# A nanobody against a Providencia tail fiber assembly protein

A helical tyrosine, the second of an adjacent pair, was the most distinctive residue of this site on the Providencia tail fiber assembly protein. Nearby lay small nonpolar side chains and a loop bearing two aspartates.

Target: MYRFNADDNSFYSHELKDYYINAGVWPENGVDIDDDVRNGYLIKKEGFVVGSDKNGHPKWVKAAPKSKEQYIAEAEMQKQLCAEEAEKNITILERKVRLNMATEADKNSLTAWEIYSIKIADIDTSQAPDVTYPPKP

Starting nanobody: QVQLVESGGGLVQAGGSLRLSCVVSGSVSIVLVLGWYRQAPGKQRELVAAIMFSGYLKYVDSVKGRFTISKDNAKKTVYLQMNSLKPEDTADYFCNLLIIDDEPRDVWGQGTQVTVSS

The two are predicted to dock like this:
């Protein structure tokens, strides 16, 4: 059982109700929604976002077109996440090489992640949404 | 472990302004609610302002239009800008996160004292 709050178009679990009440943020004027209905809104529907009807119930509403600035911000976030993943993998693989614990597969993986990291750094996010991300190693 | 450190409290004249900061350290998986709370002497702790997971902002009526909650994800910091301060705003102010790791739990800071003189 979830409570839907039309003020922010979000679902609040009844299992966490006491935590939300203690936080002072439980949506007292919300509408209770069955798990099956709520779970249907977790399935992404292209071009739509969760909104509300006149009675405060959830419904799919057509998403507003994203601005250029929103596309750029999303691309910057994706670029940052990819760069962080590459750095994490490179750091571990470099340690293996330095300590003579690396296999040939590890050395090949290090090179692949380094190439990937360079390609990620070269992405021009100002061209969003026309940005292509290289495949992961 | 997640830790919260508040700062920015102090003594200010009525009508003045203060900005509280809450620095978050440690690993955090999912944050459901980021909040500022206050406790005046002899009273229960009450919500002042919160940021929901959705980004929605909630304020207690007594501070609407005067206080602003915000966050800076890069600095892992939550702010409370307090303007037009009144003597009734005098309290210990606490930062709180409602998070989910394996189980839902609250993380509290130590608090920072705000005193508003007439």

All structures were computed, and each reported effect reflects a predicted interface, not a measurement. Numbering runs sequentially along each chain, without an antibody scheme. Each variant was built from and compared with the reference, the best design up to that point.

## 1. M52L, Y56W, P104T

This variant's predicted affinity sank far below the reference. In CDR2, M52 had rested against target Y12 and V25, and Y56 against target D7 and D8. In CDR3, P104 had met target L16 and Y19, with a backbone hydrogen bond to the latter. No reliable pose emerged, so the loss could not be assigned to one replacement.

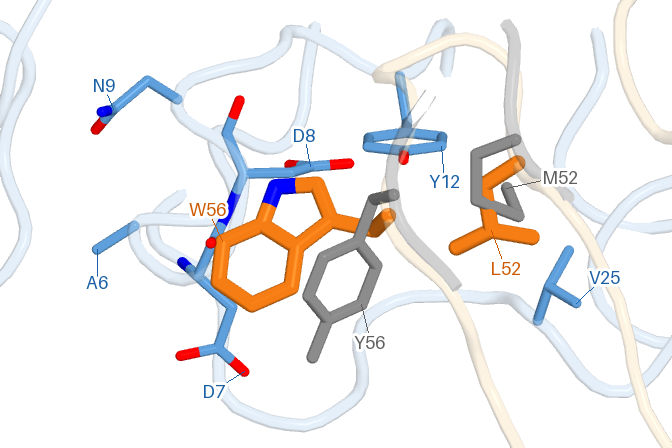
M52L and Y56W on the earlier pose near target D7, D8, Y12 and V25, with old side chains gray, new ones orange and target residues blue. In every panel, a dashed line is a polar contact in that particular model; the text follows the consensus of the predictions, so the two can differ.

## 2. S29N, R105Q

These replacements probably left the binder holding the target about as tightly, by prediction, and were not kept. CDR1 position 29 made no lasting contact as serine or asparagine. CDR3 position 105 only grazed target Y19, with or without its charge.

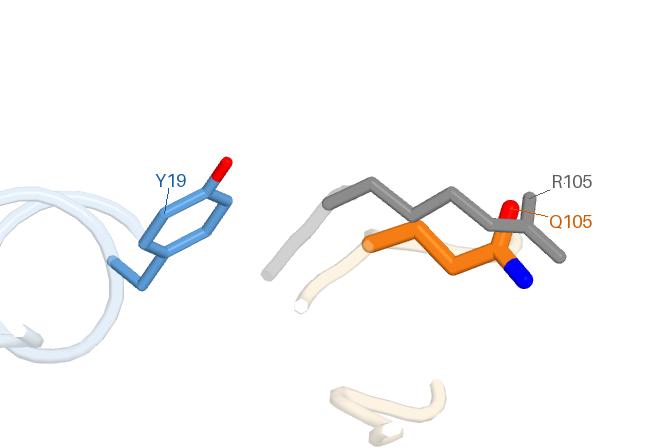
R105Q beside target Y19.

## 3. K58W, L98Y

In the model, this mutant looked like a large step backward. K58 in CDR2 had hydrogen-bonded to the target's G24 backbone and leaned on V25, while L98 in CDR3 had lain against target Y19 and Y20. The variant could not be placed with confidence. Larger rings may have crowded either spot, and tryptophan lacks lysine's flexible reach.

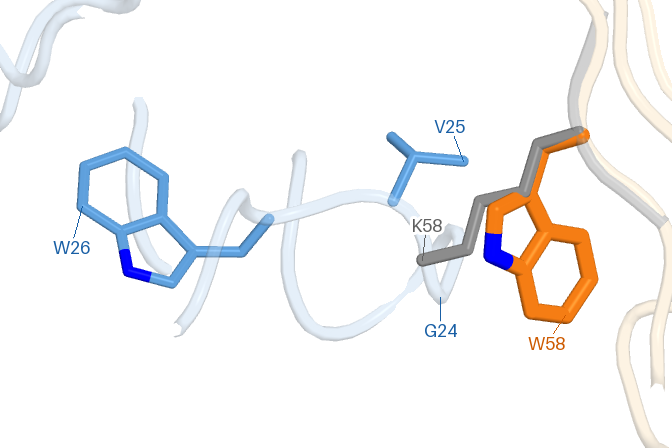
K58W on the earlier pose near target G24, V25 and W26.

## 4. S29N, D101N, D106S

This variant's predicted affinity rose above the reference, and all three replacements were carried forward. None of these CDR1 and CDR3 positions held a steady contact before or after. Elsewhere, framework L47 left target G24, and K58 left target V25. Removing two negative charges may have suited a site containing aspartates, but the contacts did not explain the gain.

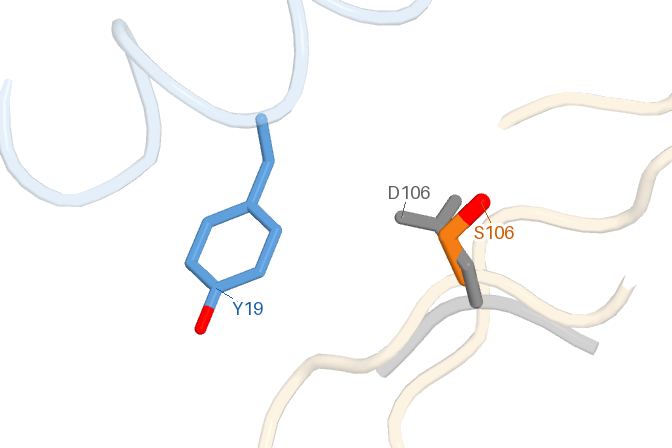
D106S near target Y19.

## 5. V33F, M52Q, Y56E

These replacements probably left the binder far weaker in predicted binding. V33 in CDR1 had nestled against target Y20 and V25, and no dependable pose remained. Plausible causes included added bulk at 33, a polar amide replacing the greasy M52, and a negative charge at 56 facing target D7 and D8.

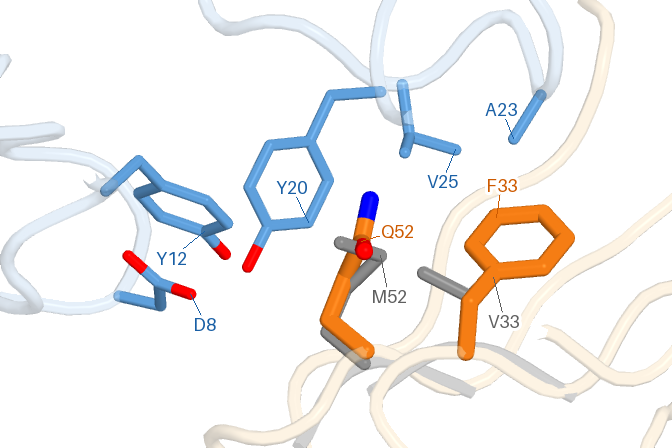
M52Q and V33F on the earlier pose near target D8, Y12, Y20 and V25.

## 6. I100G, P104M, R105S

This CDR3 mutant looked like a step backward in the prediction. M104 still reached target L16 and Y19 but lacked the backbone hydrogen bond. The faint contacts of I100 with target L16 and R105 with target Y19 vanished, although K58 regained target V25. Losing proline and adding glycine may have loosened the loop.

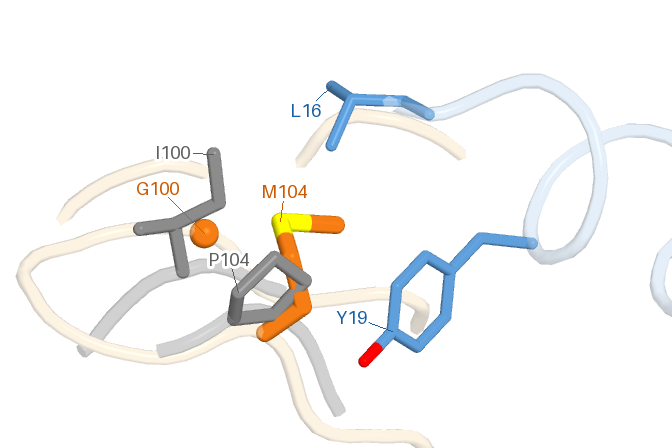
P104M and I100G near target L16 and Y19.

## 7. A50S, L98M

This variant's computed affinity fell far below the reference. CDR2 position 50 only brushed target V25 with either side chain. M98 kept target Y19 and Y20 and added L16, but L32 in CDR1 lost its hold on target Y20. The longer methionine may have disturbed the fit around the tyrosines, though serine's part was unresolved.

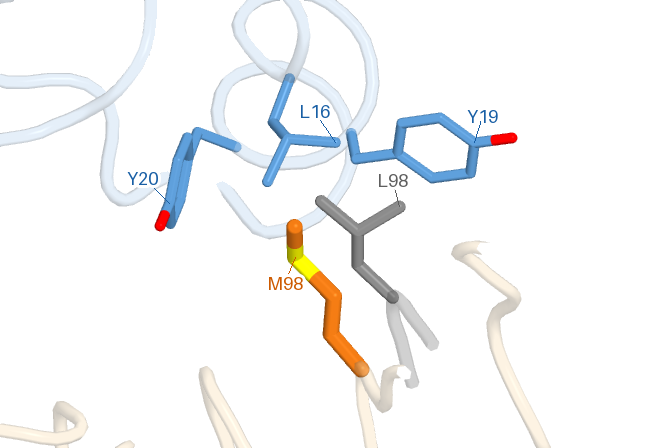
L98M against target L16, Y19 and Y20.

## 8. L34E, R105Q

These replacements probably left the binder gripping the target more tightly, by prediction, and both entered the reference. CDR1 position 34 made no steady contact either way, and Q105 skimmed target Y19 as arginine had. The contacts offered no explanation. R105Q had been in the neutral variant 2, but the different background prevented crediting L34E alone.

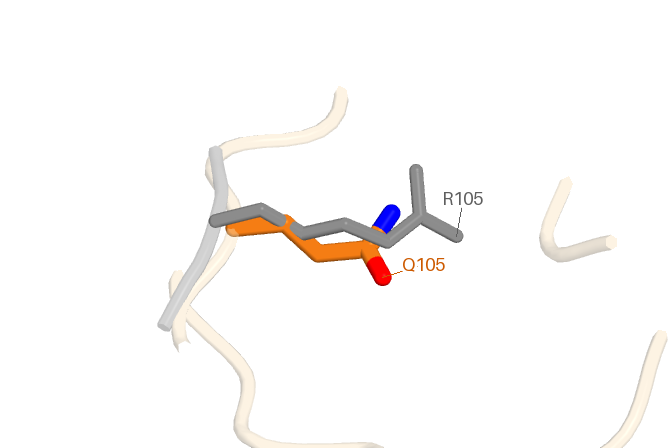
R105Q with the old binder laid onto the new pose and no target residue close enough to draw.

## 9. L32R, Y56N

The modelled mutant looked like a setback. Where leucine had sat against target Y20, R32 only grazed that ring and L16. N56 kept target D8 but lost D7, and K58 lost its bond to target G24. A charged side chain probably suited the ring less well, and asparagine offered less surface than tyrosine.

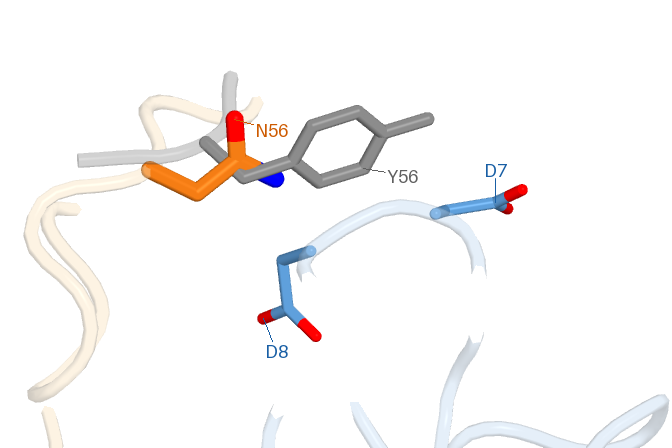
Y56N beside target D7 and D8.

## 10. V31Y, F53V

This variant's expected affinity dropped below the reference. Neither CDR1 position 31 nor CDR2 position 53 touched the target steadily, before or after. Both adjoined contact residues, so altered loop shape was possible, but the contacts showed no cause.

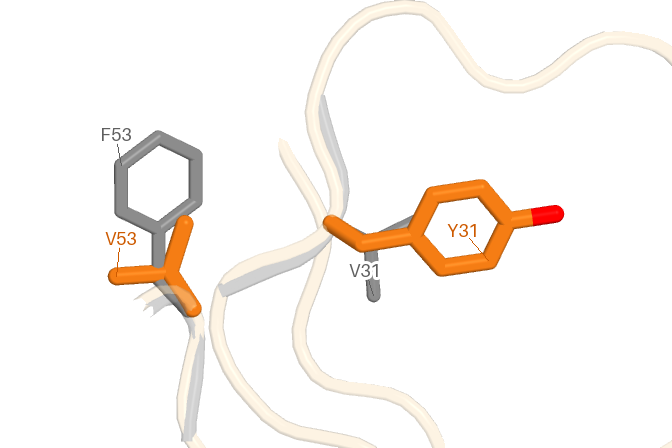
F53V and V31Y with the old binder laid onto the new pose and no target residue close enough to draw.

## 11. N29L, V33P, S54P

These replacements probably left predicted binding much weaker. N29 had been free of steady contacts, but V33 had met target Y20 and V25, and S54 in CDR2 had hydrogen-bonded to target D8. No trustworthy pose was found. Prolines may have distorted the loops, and P54 had no hydroxyl to offer the aspartate.

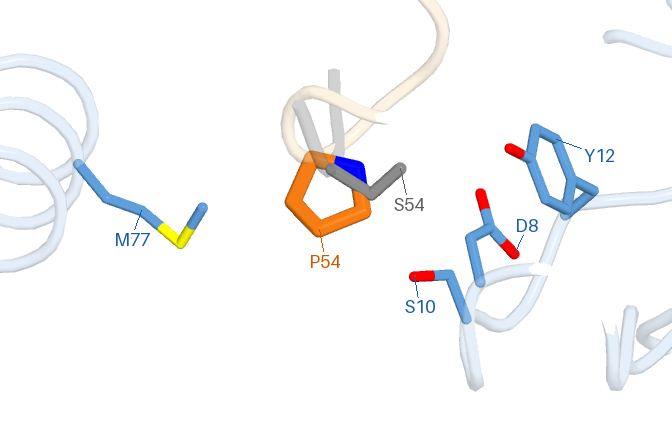
S54P on the earlier pose near target D8, S10 and Y12.

## 12. F53E, S54N, Y56L

In the model, this CDR2 mutant looked like a major setback. E53 stayed clear of the target, N54 bonded to target S10 instead of D8, and L56 lost target D7. The pose shifted, and K58 traded target G24 for a salt bridge with D8 and a hydrogen bond to Y12. L32 left target Y20. The new polar contacts apparently could not replace the original fit.

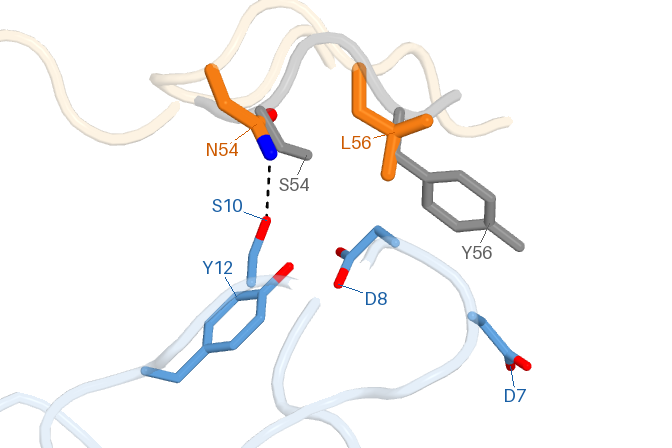
S54N and Y56L near target D7, D8, S10 and Y12.

## 13. V33W, Y56H, D102Y

This variant's predicted affinity ended far below the reference. W33 added target Y19 and A23 to valine's contacts, H56 kept only target D8, and CDR3 position 102 stayed out of contact. In a shifted pose, M52 reached target Y20, but L32 and L98 lost it, and K58 lost target G24. The bulky indole may have displaced its neighbors.

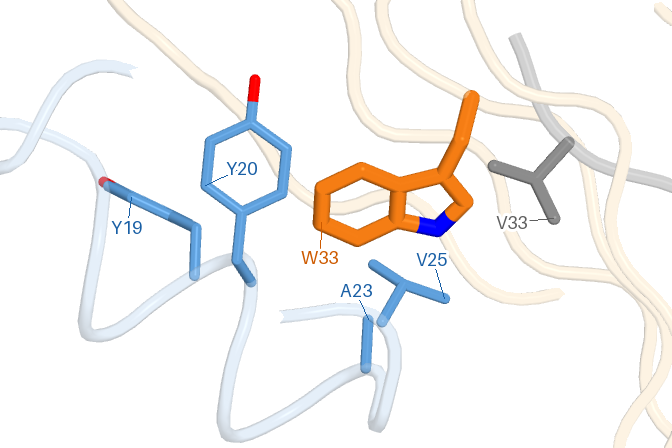
V33W against target Y19, Y20, A23 and V25.

## 14. S54A, L98I, I100F

These replacements probably left the binder far weaker, as modelled. Lacking a hydroxyl, A54 lost target D8. I98, branched closer to the backbone, kept target Y19 but exchanged Y20 for A23, and F100 lost the slight touch on target L16. S106 gained target Y19, while L32 lost Y20. Both the missing hydrogen bond and the poorer coverage of Y20 may have contributed.

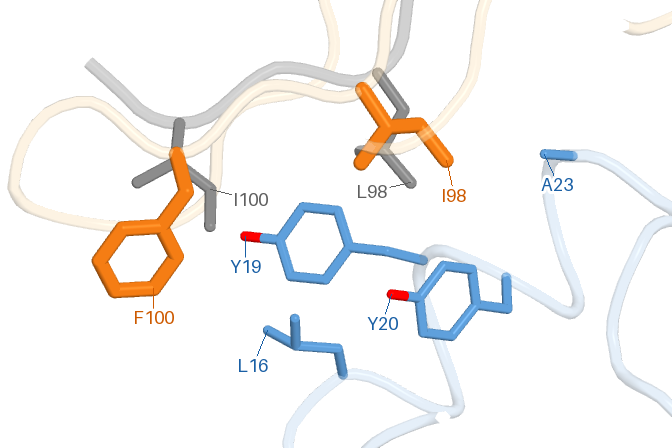
L98I and I100F near target L16, Y19, Y20 and A23.

## 15. D102N, P104L

This mutant looked like a step down in predicted binding. Position 102 again made no steady contact. L104 kept target Y19 but lost L16, and L32 slipped off target Y20 as L47 returned to target G24. As in variant 6, proline's rigidity may have been missed.

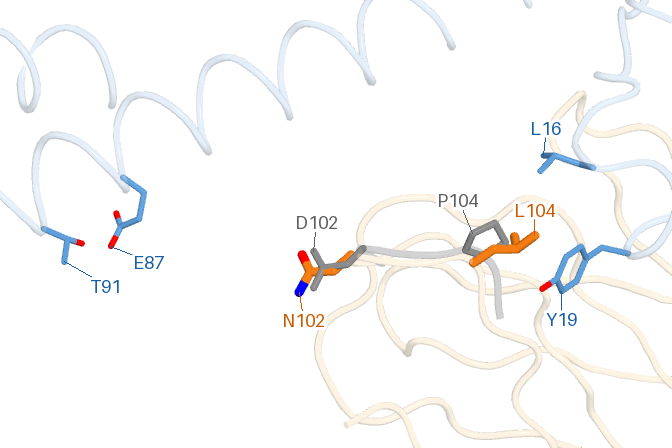
P104L and D102N with target L16, Y19, E87 and T91.

## 16. N29G, Q105R, S106D

This variant's computed affinity slipped below the reference. G29 stayed out of contact, and the restored R105 and D106 only grazed target Y19. The result was consistent with favoring neutral residues at 105 and 106, but the contacts did not explain it, and N29G was not tested separately.

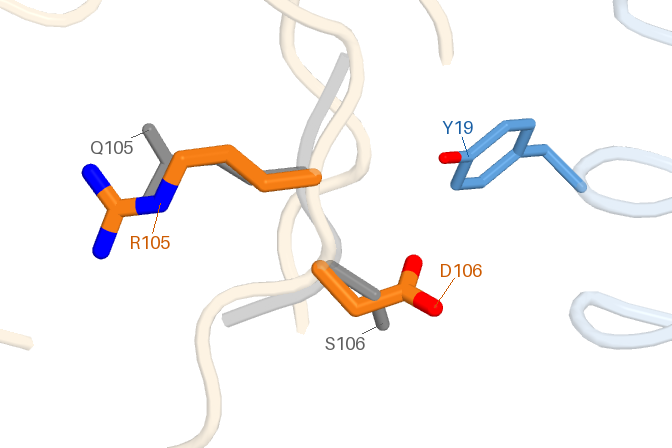
Q105R and S106D near target Y19.

## The resulting design

Variant 8 was the best overall, carrying S29N, L34E, D101N, R105Q and D106S. Its predicted binding was far better than the start's, with a moderately confident interface.

Final nanobody: QVQLVESGGGLVQAGGSLRLSCVVSGSVNIVLVEGWYRQAPGKQRELVAAIMFSGYLKYVDSVKGRFTISKDNAKKTVYLQMNSLKPEDTADYFCNLLIINDEPQSVWGQGTQVTVSS

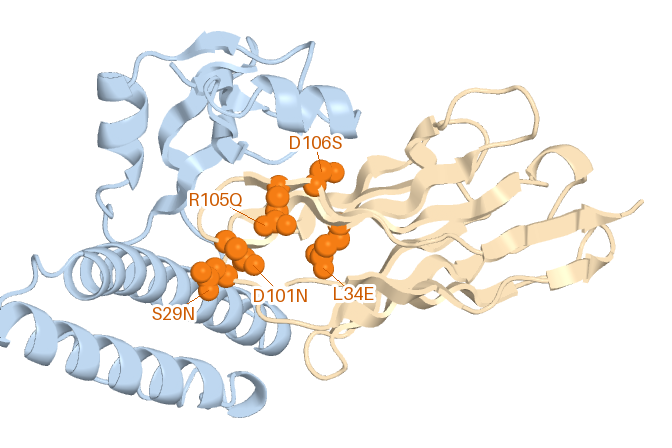
The final complex, with the target pale blue, the binder pale orange and side chains differing from the start as orange spheres.

## What this target wants

The predictions favored aliphatic side chains around the target's tyrosines: binder L32 on Y20, V33 on Y20 and V25, L98 on Y19 and Y20, and rigid P104 on L16 and Y19. Nonpolar M52 covered target Y12 and V25. At the acidic loop, they favored the small hydroxyl of S54 for D8 and the broad ring of Y56 across D7 and D8. Framework Y37 and K58 supplied hydrogen bonds to the target backbone at A23 and G24.

The predictions disfavored variants with large aromatics at binder positions 33, 58 or 98, new prolines in CDR1 and CDR2, or replacements of Y56 or P104. Every variant that pulled L32 off target Y20 fared worse, even with new contacts elsewhere. Replacements always came in groups, so these preferences remain inferences. The predicted gains came from leaving the main contact residues alone and placing polar side chains at positions with little or no target contact.